# Interface mutations in a minibinder against mitochondrial ATP synthase subunit delta

The target was the delta subunit of mitochondrial ATP synthase from the mushroom Agaricus bisporus. The site combined strands and loops with an adjoining helical surface, and presented hydrophobic patches bordered by acidic side chains.

Target sequence: AEISDKLKLSLALPHKAIFSSQDVVQVNIPAESGDMGILSSHVPSIEPLRPGVVEVVEDSGSQKWFVSGGFATVHPNNRLTINVVEAAPLEDFSIEAIRANLQEANKVAAGSGSEADKMEAQIEAEVYEALQHALAK

Starting minibinder, 65 residues: MREYEPLTDEEIKEQAKLFMDNGVTINQLKAAITLLESLEDFDEGSEKGAKNLEKIIEEFEKAAQ

The two are predicted to dock like this:
Amino acid sequence: AEISDKLKLSLALPHKAIFSSQDVVQVNIPAESGDMGILSSHVPSIEPLRPGVVEVVEDSGSQKWFVSGGFATVHPNNRLTINVVEAAPLEDFSIEAIRANLQEANKVAAGSGSEADKMEAQIEAEVYEALQHALAK
Amino acid sequence: MREYEPLTDEEIKEQAKLFMDNGVTINQLKAAITLLESLEDFDEGSEKGAKNLEKIIEEFEKAAQ
Repeated sequence: AEISDKLKLSLALPHKAIFSSQDVVQVNIPAESGDMGILSSHVPSIEPLRPGVVEVVEDSGSQKWFVSGGFATVHPNNRLTINVVEAAPLEDFSIEAIRANLQEANKVAAGSGSEADKMEAQIEAEVYEALQHALAK
Repeated sequence: MREYEPLTDEEIKEQAKLFMDNGVTINQLKAAITLLESLEDFDEGSEKGAKNLEKIIEEFEKAAQ
């Protein structure tokens, strides 16, 4: 084929690759600018990621990976590299546990503790909110 | 499923620089620890991952000074 119908995805953590130059149909990313779908022939760009779901669409189905953050690099030549800080399959999380943890994080963020504890709770709440949203879908 | 090898000091510095150069914030690095702690089955690999992240955070903070 002239222009490949496939995108070559590399998705990596600091210690290992989840995907290494694997042909995929599309990757949906939680860019800071808004959710984006990346297909072959996408214009080159660098996209910082917020906590959210990276969805890898293959001919056989899709995989959903929750990522805490990182960045995506759309290269020329139909290559996509996503460097994430941490990631796990969405099914590794429990909605019930996340709801409880979010409630606790919000309580700490609004409470009377140190500013450091409140800041940490705000970071945690953002992750839990993104997880709750992802798991509700 | 969480297979994890500790990163060398060189690899830690390389990862901290990579994230810093591409706009990743310290809060996003700390959010990764929250992700690991949120796993339904937090195991030994998750713990090793968190320790590597703590080292990356320390290196990131040093470079930002």

All structures and binding effects were computed predictions, and experiments might show otherwise. Each variant was made from, and compared with, the running best, initially the starting design. Residues belong to the binder unless identified as the target's.

## E3D and S38T

Glu3, in the N-terminal loop, grazed target His15 and Lys16, while Ser38 in helix 2 lay against target Phe93. Engineered into the starting design, these mutations preserved predicted binding and were not retained. Asp3 formed a backbone hydrogen bond to target His15, and the added methyl group let Thr38 reach target Tyr128, without evident net benefit.

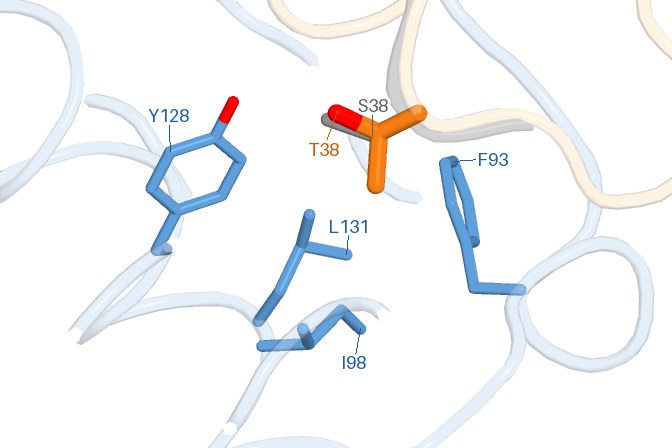
S38T beside target Phe93 and Tyr128, with the old side chain in gray, the new one in orange and target residues in blue. Here and below, any dashes link polar atoms that lie close in one sampled model; some don't hold up in repeat predictions, and the text doesn't count them.

## E3D and E5R

E3D was next paired with a charge reversal at loop residue Glu5, which lightly touched target His15. Predicted binding was better than that of the starting design, and this variant became the running best. Asp3 formed a salt bridge with target Lys16, while Arg5 remained peripheral. Nearby, Arg2 gained a salt bridge to target Asp92, and Tyr4 a hydrogen bond to target Glu86. The loop may have settled more favorably as a whole, but neither mutation was tested alone.

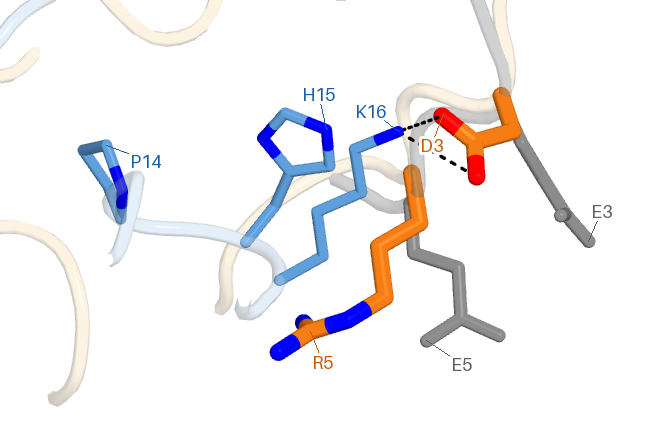
E3D and E5R beside target Pro14, His15 and Lys16.

## T34I and L53I

Thr34 in helix 2 rested on target Glu124, Val127 and Tyr128, and Leu53 in helix 3 scarcely reached target Val85. Predicted affinity stayed about the same, and the running best was kept. Ile34 extended to target Ile123 and Ile53 packed against target Val85. Loss of the salt bridge from Asp3 may have offset this hydrophobic contact.

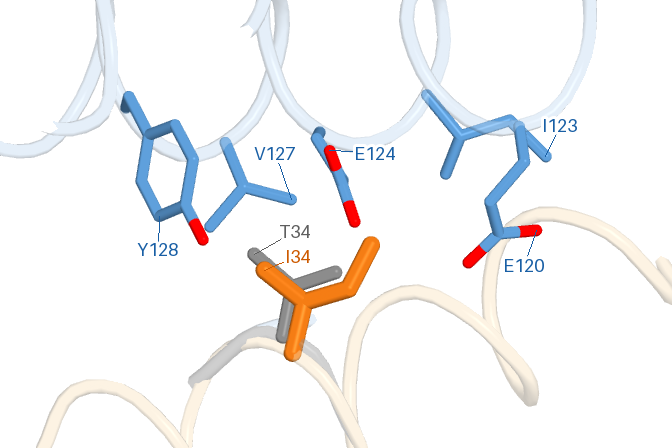
T34I with target Ile123, Glu124, Val127 and Tyr128.

## R2H and Y4L

In the N-terminal loop, Arg2 paired with target Asp92, while Tyr4 lay against target His15 and Glu86, hydrogen bonding to the latter. Introduced into the running best, the mutations loosened modelled binding and were dropped. His2 made only glancing contacts and Leu4 had no stable partner, suggesting that the loop had lost much of its hold.

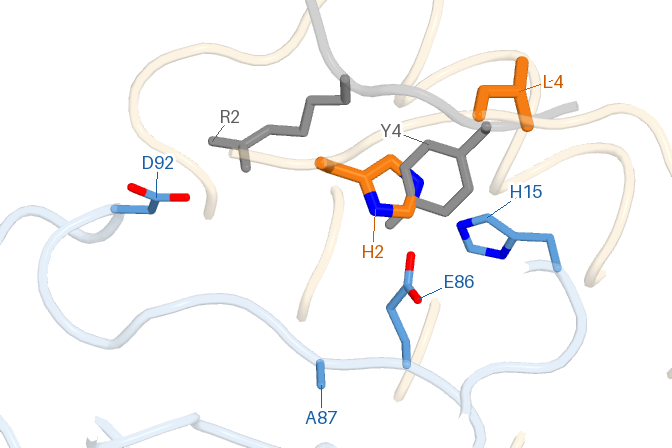
R2H and Y4L near target His15, Glu86 and Asp92.

## D3E and L35I

Loop residue Asp3 paired with target Lys16, and Leu35 in helix 2 sat among target Phe66, Val67, Ser68, Glu86, Ala87 and Phe93. Computed binding was worse than that of the running best, which was retained. Glu3 exchanged the salt bridge for a backbone hydrogen bond to target His15, and Ile35 lost target Glu86 and Ala87. A β-branched side chain may fit this pocket less well, although either mutation could have contributed.

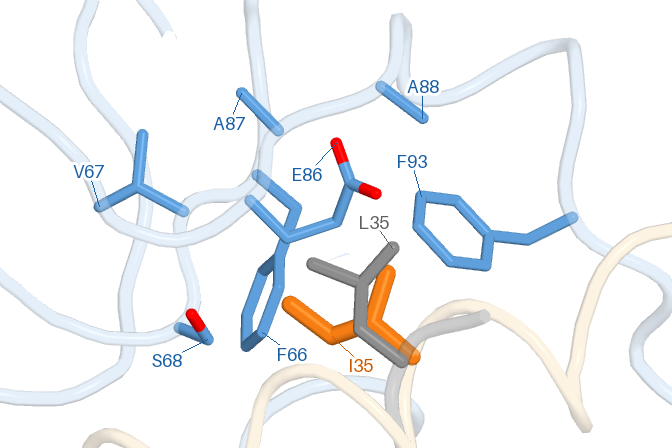
L35I among target Phe66, Ser68, Glu86, Ala87 and Phe93.

## R2K and N27W

Arg2 supplied the salt bridge to target Asp92, and Asn27 in helix 2 touched target Ile123. Predicted affinity went down, and the variant was set aside. Lys2 made no lasting contact, whereas Trp27 covered target Glu120 and Ile123. Gln28, Thr34 and Leu35 each lost some contact, so the bulky indole may have shifted helix 2.

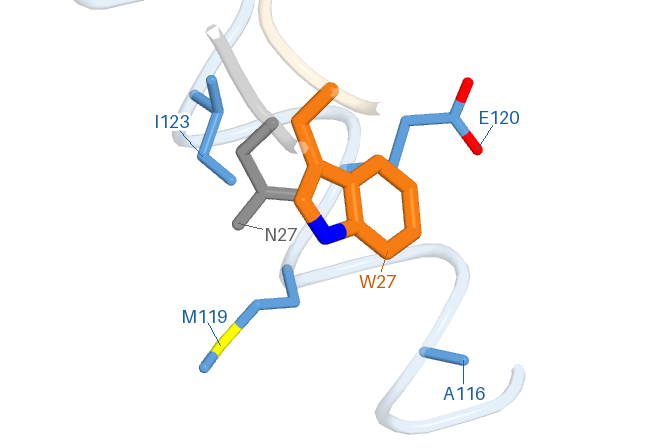
N27W beside target Met119, Glu120 and Ile123.

## R2K and Y4T

The same replacement of Arg2 was combined with a smaller residue at Tyr4, the partner of target His15 and Glu86. These mutations preserved predicted binding and were not carried forward. Lys2 was again disengaged, but Thr4 packed against and hydrogen bonded to target His15. The Arg2 salt bridge thus appeared dispensable here, pointing tentatively to Leu4 and Trp27 as the earlier liabilities.

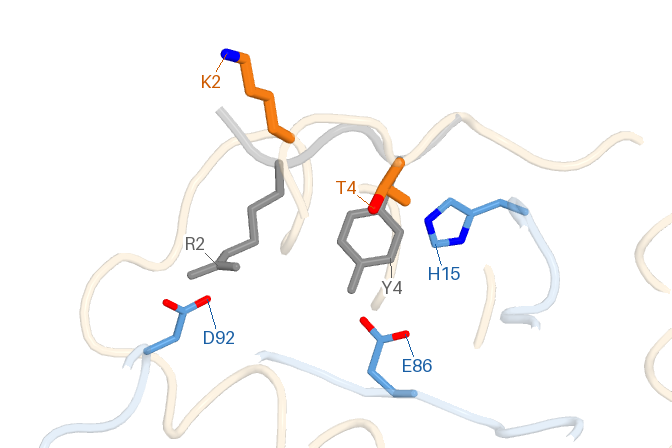
Y4T and R2K near target His15, Glu86 and Asp92.

## N22I and A32F

Asn22 in helix 1 contacted target Phe71, and Ala32 in helix 2 faced target Val85. Predicted binding was far worse than that of the running best, and both mutations were discarded. The complex could not be modelled reliably, leaving the new contacts unknown. A phenyl ring may have been too large for the space around Ala32, though N22I could also have been responsible.

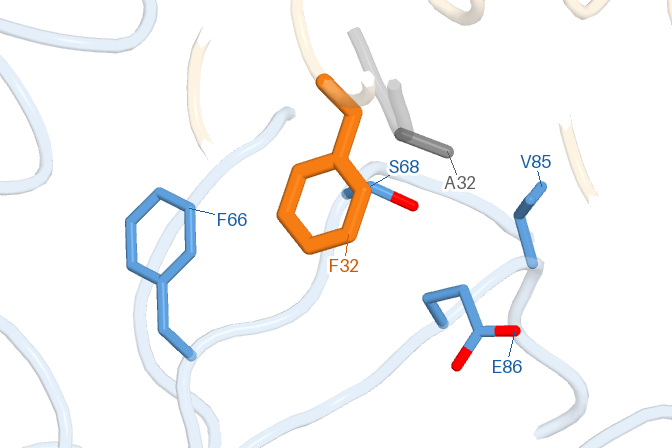
A32F with target Phe66, Ser68, Val85 and Glu86.

## N27K and A32Y

Both mutations lay in helix 2, where Asn27 met target Ile123 and Ala32 met target Val85. Predicted affinity fell sharply, and the running best stood. Lys27 kept its packing and added a salt bridge to target Glu126, but Tyr32 only skimmed the surface and Asp3 lost target Lys16. Another large loss with an aromatic residue at position 32 suggested a lack of room there.

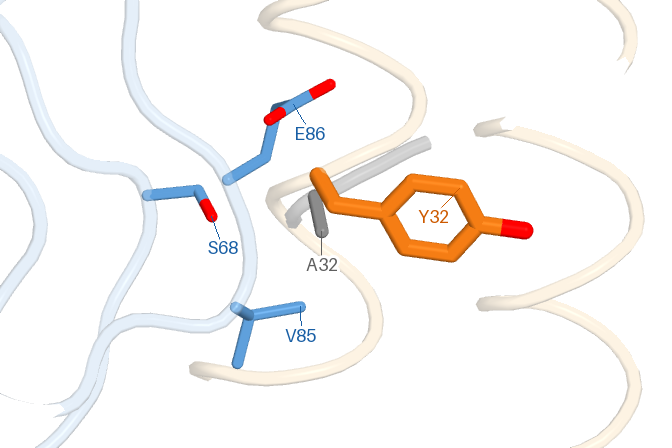
A32Y beside target Ser68, Val85 and Glu86.

## A32G and E44P

This variant removed the Ala32 methyl group that touched target Val85 and placed proline at Glu44, a helix 3 residue without a stable target contact. The mutations left modelled binding essentially unchanged and were not adopted. Gly32 made only slight contact, Pro44 stayed off the interface, and Leu53 now packed against target Val85, possibly compensating for the missing methyl.

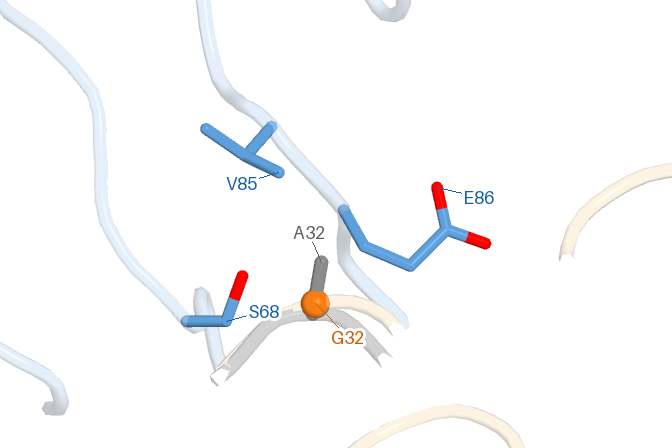
A32G beside target Ser68, Val85 and Glu86.

## T34S and I56W

Thr34 spanned target Glu124, Val127 and Tyr128, while Ile56 in helix 3 rested on target Pro14. Computed binding was much worse than that of the running best, and the variant was rejected. Ser34 retained only target Tyr128. Trp56 still touched target Pro14, but Asp3 and Leu18 lost target Lys16 and Asn83, respectively. Reduced packing at position 34 and crowding at position 56 were both plausible causes.

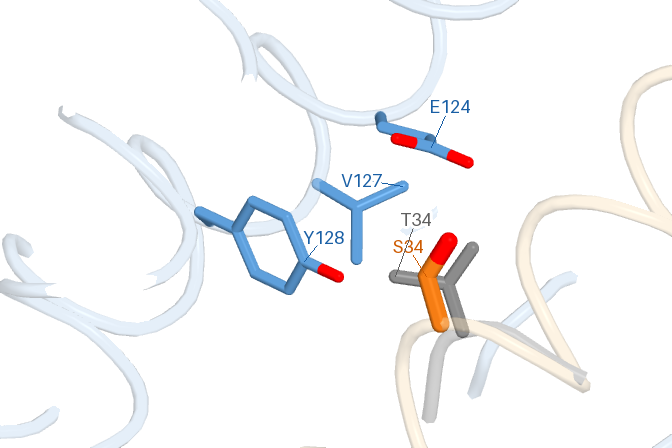
T34S with target Glu124, Val127 and Tyr128.

## N27R and Q28E

In helix 2, Asn27 touched target Ile123, and Gln28 hydrogen bonded to target Glu32 and the backbone of target Leu49. Predicted affinity stayed about level, so the running best was unchanged. Arg27 added a salt bridge to target Glu126, while Glu28 lost the hydrogen bonds and brought negative charge near target Glu32. Attraction and repulsion may have cancelled.

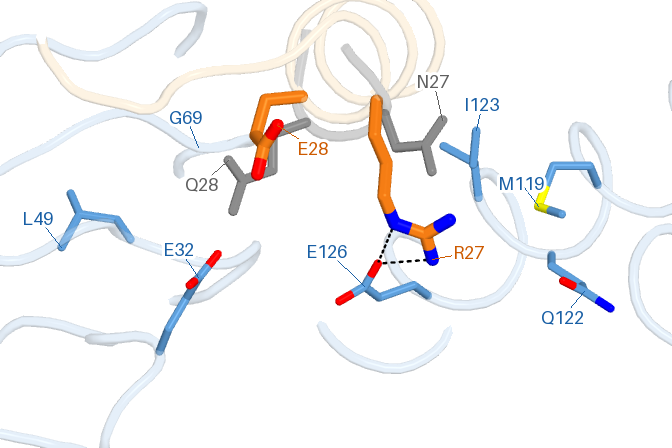
Q28E and N27R with target Glu32, Leu49, Ile123 and Glu126.

## A32G and L53I

These mutations converged on target Val85, which Ala32 packed against and Leu53 only brushed. Engineered into the running best, they tightened predicted binding, and both were carried forward. Gly32 made little contact, while Ile53 packed against target Val85. Each mutation had previously appeared in a neutral pair, so they may have cooperated, with glycine leaving room for isoleucine to fit.

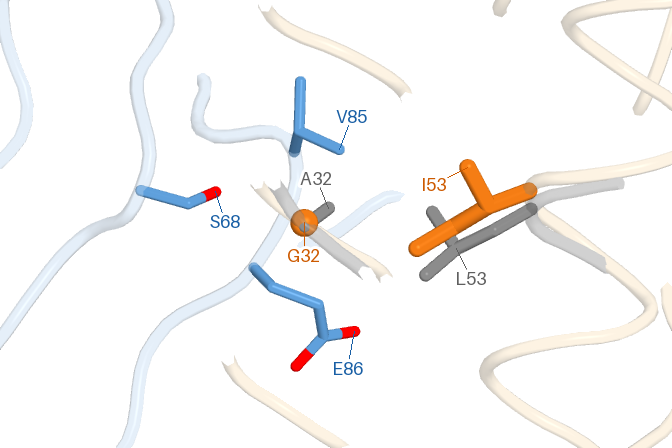
A32G and L53I around target Ser68, Val85 and Glu86.

## Q15Y and V24T

Gln15 in helix 1 lay against target Pro14, and Val24 in the following loop covered target Gly70. Predicted binding was worse than that of the running best, and neither mutation was kept. Tyr15 maintained the packing and hydrogen bonded to the backbone of target Pro14, but Thr24 retained only marginal contact. Exchanging a methyl for a hydroxyl at this nonpolar contact may have cost more than the new bond returned.

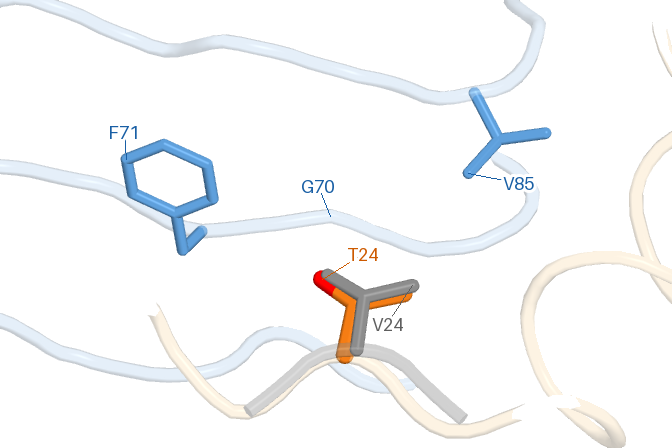
V24T near target Gly70, Phe71 and Val85.

## T34R and L39H

Thr34 contacted target Glu124, Val127 and Tyr128, and Leu39, in the loop after helix 2, touched target Phe93. Predicted affinity declined, and the variant was dropped. Arg34 formed a salt bridge with target Glu124 but left target Val127 and Tyr128, while His39 remained on target Phe93. The ion pair apparently did not compensate for poorer hydrophobic packing at one or both positions.

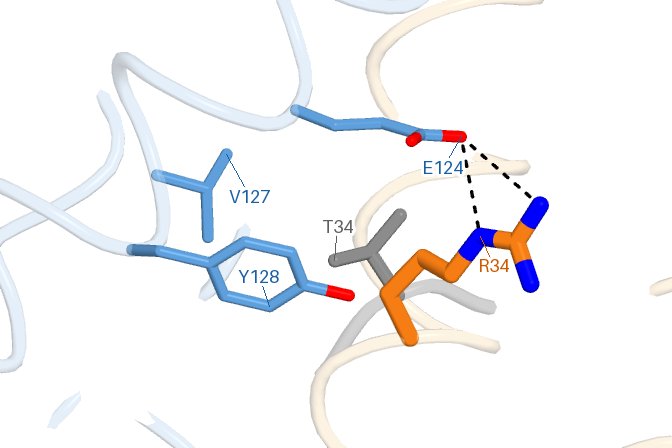
T34R with target Glu124, Val127 and Tyr128.

## Q28I and A50V

In the running best, Gln28 hydrogen bonded to the backbone of target Leu49, and Ala50 in helix 3 had no consistent target contact. The mutations strengthened modelled binding, and this variant became the running best. Ile28 gave up the hydrogen bond and packed against target Gly69, whose lack of a side chain may allow close nonpolar contact. Val50 remained off the interface, although an indirect contribution could not be excluded.

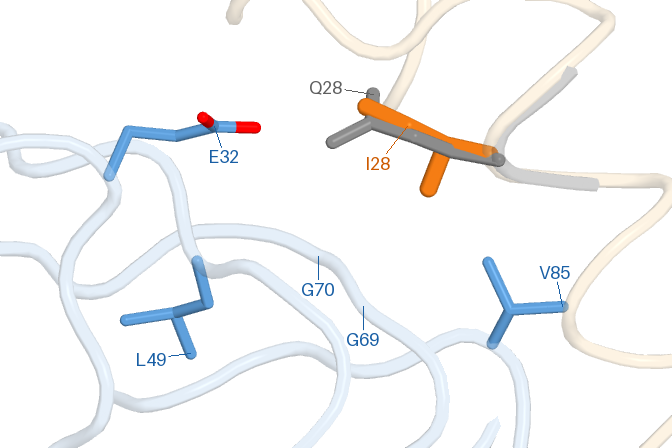
Q28I among target Glu32, Leu49, Gly69 and Gly70.

## K30F and S38F

In helix 2, Lys30 paired with target Glu120 and lay along target Ile123, while Ser38 touched target Phe93. Computed binding was worse than that of the running best, which was kept. Phe38 reached further, adding target Ala97, Ile98, Asn101, Tyr128 and Leu131. However, Phe30 could not form the salt bridge, and Glu40 lost its backbone hydrogen bond to target Asp92. These polar losses may have outweighed the added packing.

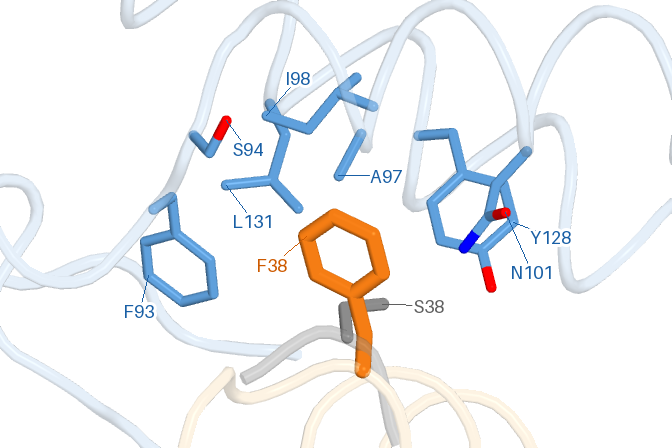
S38F among target Phe93, Ile98, Asn101, Tyr128 and Leu131.

## Y4F and E40P

Tyr4 packed against target His15 and Glu86 and hydrogen bonded to the latter. Loop residue Glu40 touched target Ser94 and shared a backbone hydrogen bond with target Asp92. Predicted affinity was about the same, and the mutations were not adopted. Phe4 kept the ring contacts, Pro40 largely disengaged, and Leu39 gained target Ala88. Neither lost hydrogen bond appeared essential in this setting.

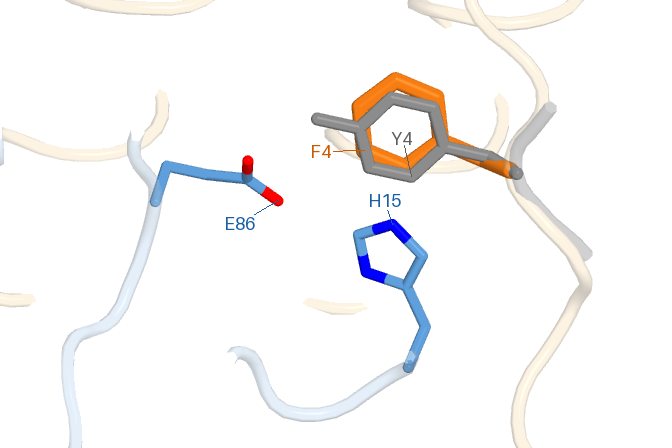
Y4F beside target His15 and Glu86.

## F19I and I28Y

Phe19 in helix 1 nestled among target Pro14, Phe71, Asn83, Val84 and Val85, and Ile28 covered target Gly69. Introduced into the running best, the mutations greatly loosened predicted binding and were rejected. Tyr28 hydrogen bonded to target Glu32 and spread over target Leu49, Arg50 and Pro51, but Ile19 scarcely reached even target Val85. Vacating the Phe19 pocket was the likelier cause, although the mutations were not separated.

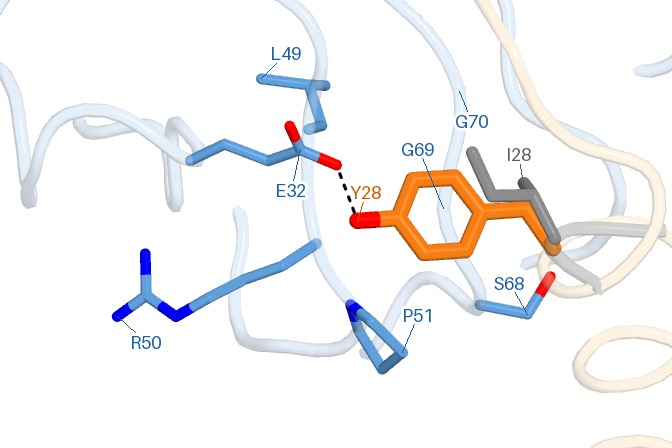
I28Y with target Glu32, Leu49, Arg50, Pro51 and Gly69.

## The design carrying E3D, E5R, Q28I, A32G, A50V and L53I

The overall best design was the Q28I and A50V variant, which inherited the other retained mutations. Its predicted binding was far better than that of the starting design, and its interface was modelled with confidence.

Final sequence: MRDYRPLTDEEIKEQAKLFMDNGVTINILKAGITLLESLEDFDEGSEKGVKNIEKIIEEFEKAAQ

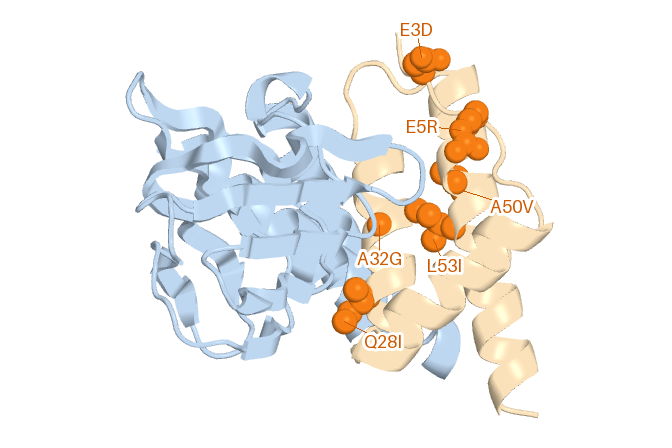
The final complex, with the target in pale blue, the binder in pale orange and side chains that differ from the start as orange spheres.

## What the predictions favored

Because mutations were made in pairs, preferences at single positions remained inferences. The predictions favored a hydrophobic center, with an aromatic Phe19 among target Pro14, Phe71 and Val85, and Leu35 against target Phe66 and Phe93. Around it, they favored nonpolar Val24 and Ile28 over target Gly70 and Gly69, and a very small residue at position 32, best as glycine together with Ile53. Position 34 suited threonine or isoleucine, both of which kept contact with target Val127 and Tyr128.

The edges were more permissive. Position 4 accepted tyrosine, phenylalanine or threonine, all of which touched target His15, and the best design kept Lys30 opposite target Glu120. The predictions argued against aromatic residues at position 32, a smaller aliphatic residue at 19, β-branching at 35, a polar residue at 24, and serine or arginine at 34. Large aromatics at positions 27, 30, 38 and 56 also appeared only in variants with weaker predicted binding, even where they touched more of the target.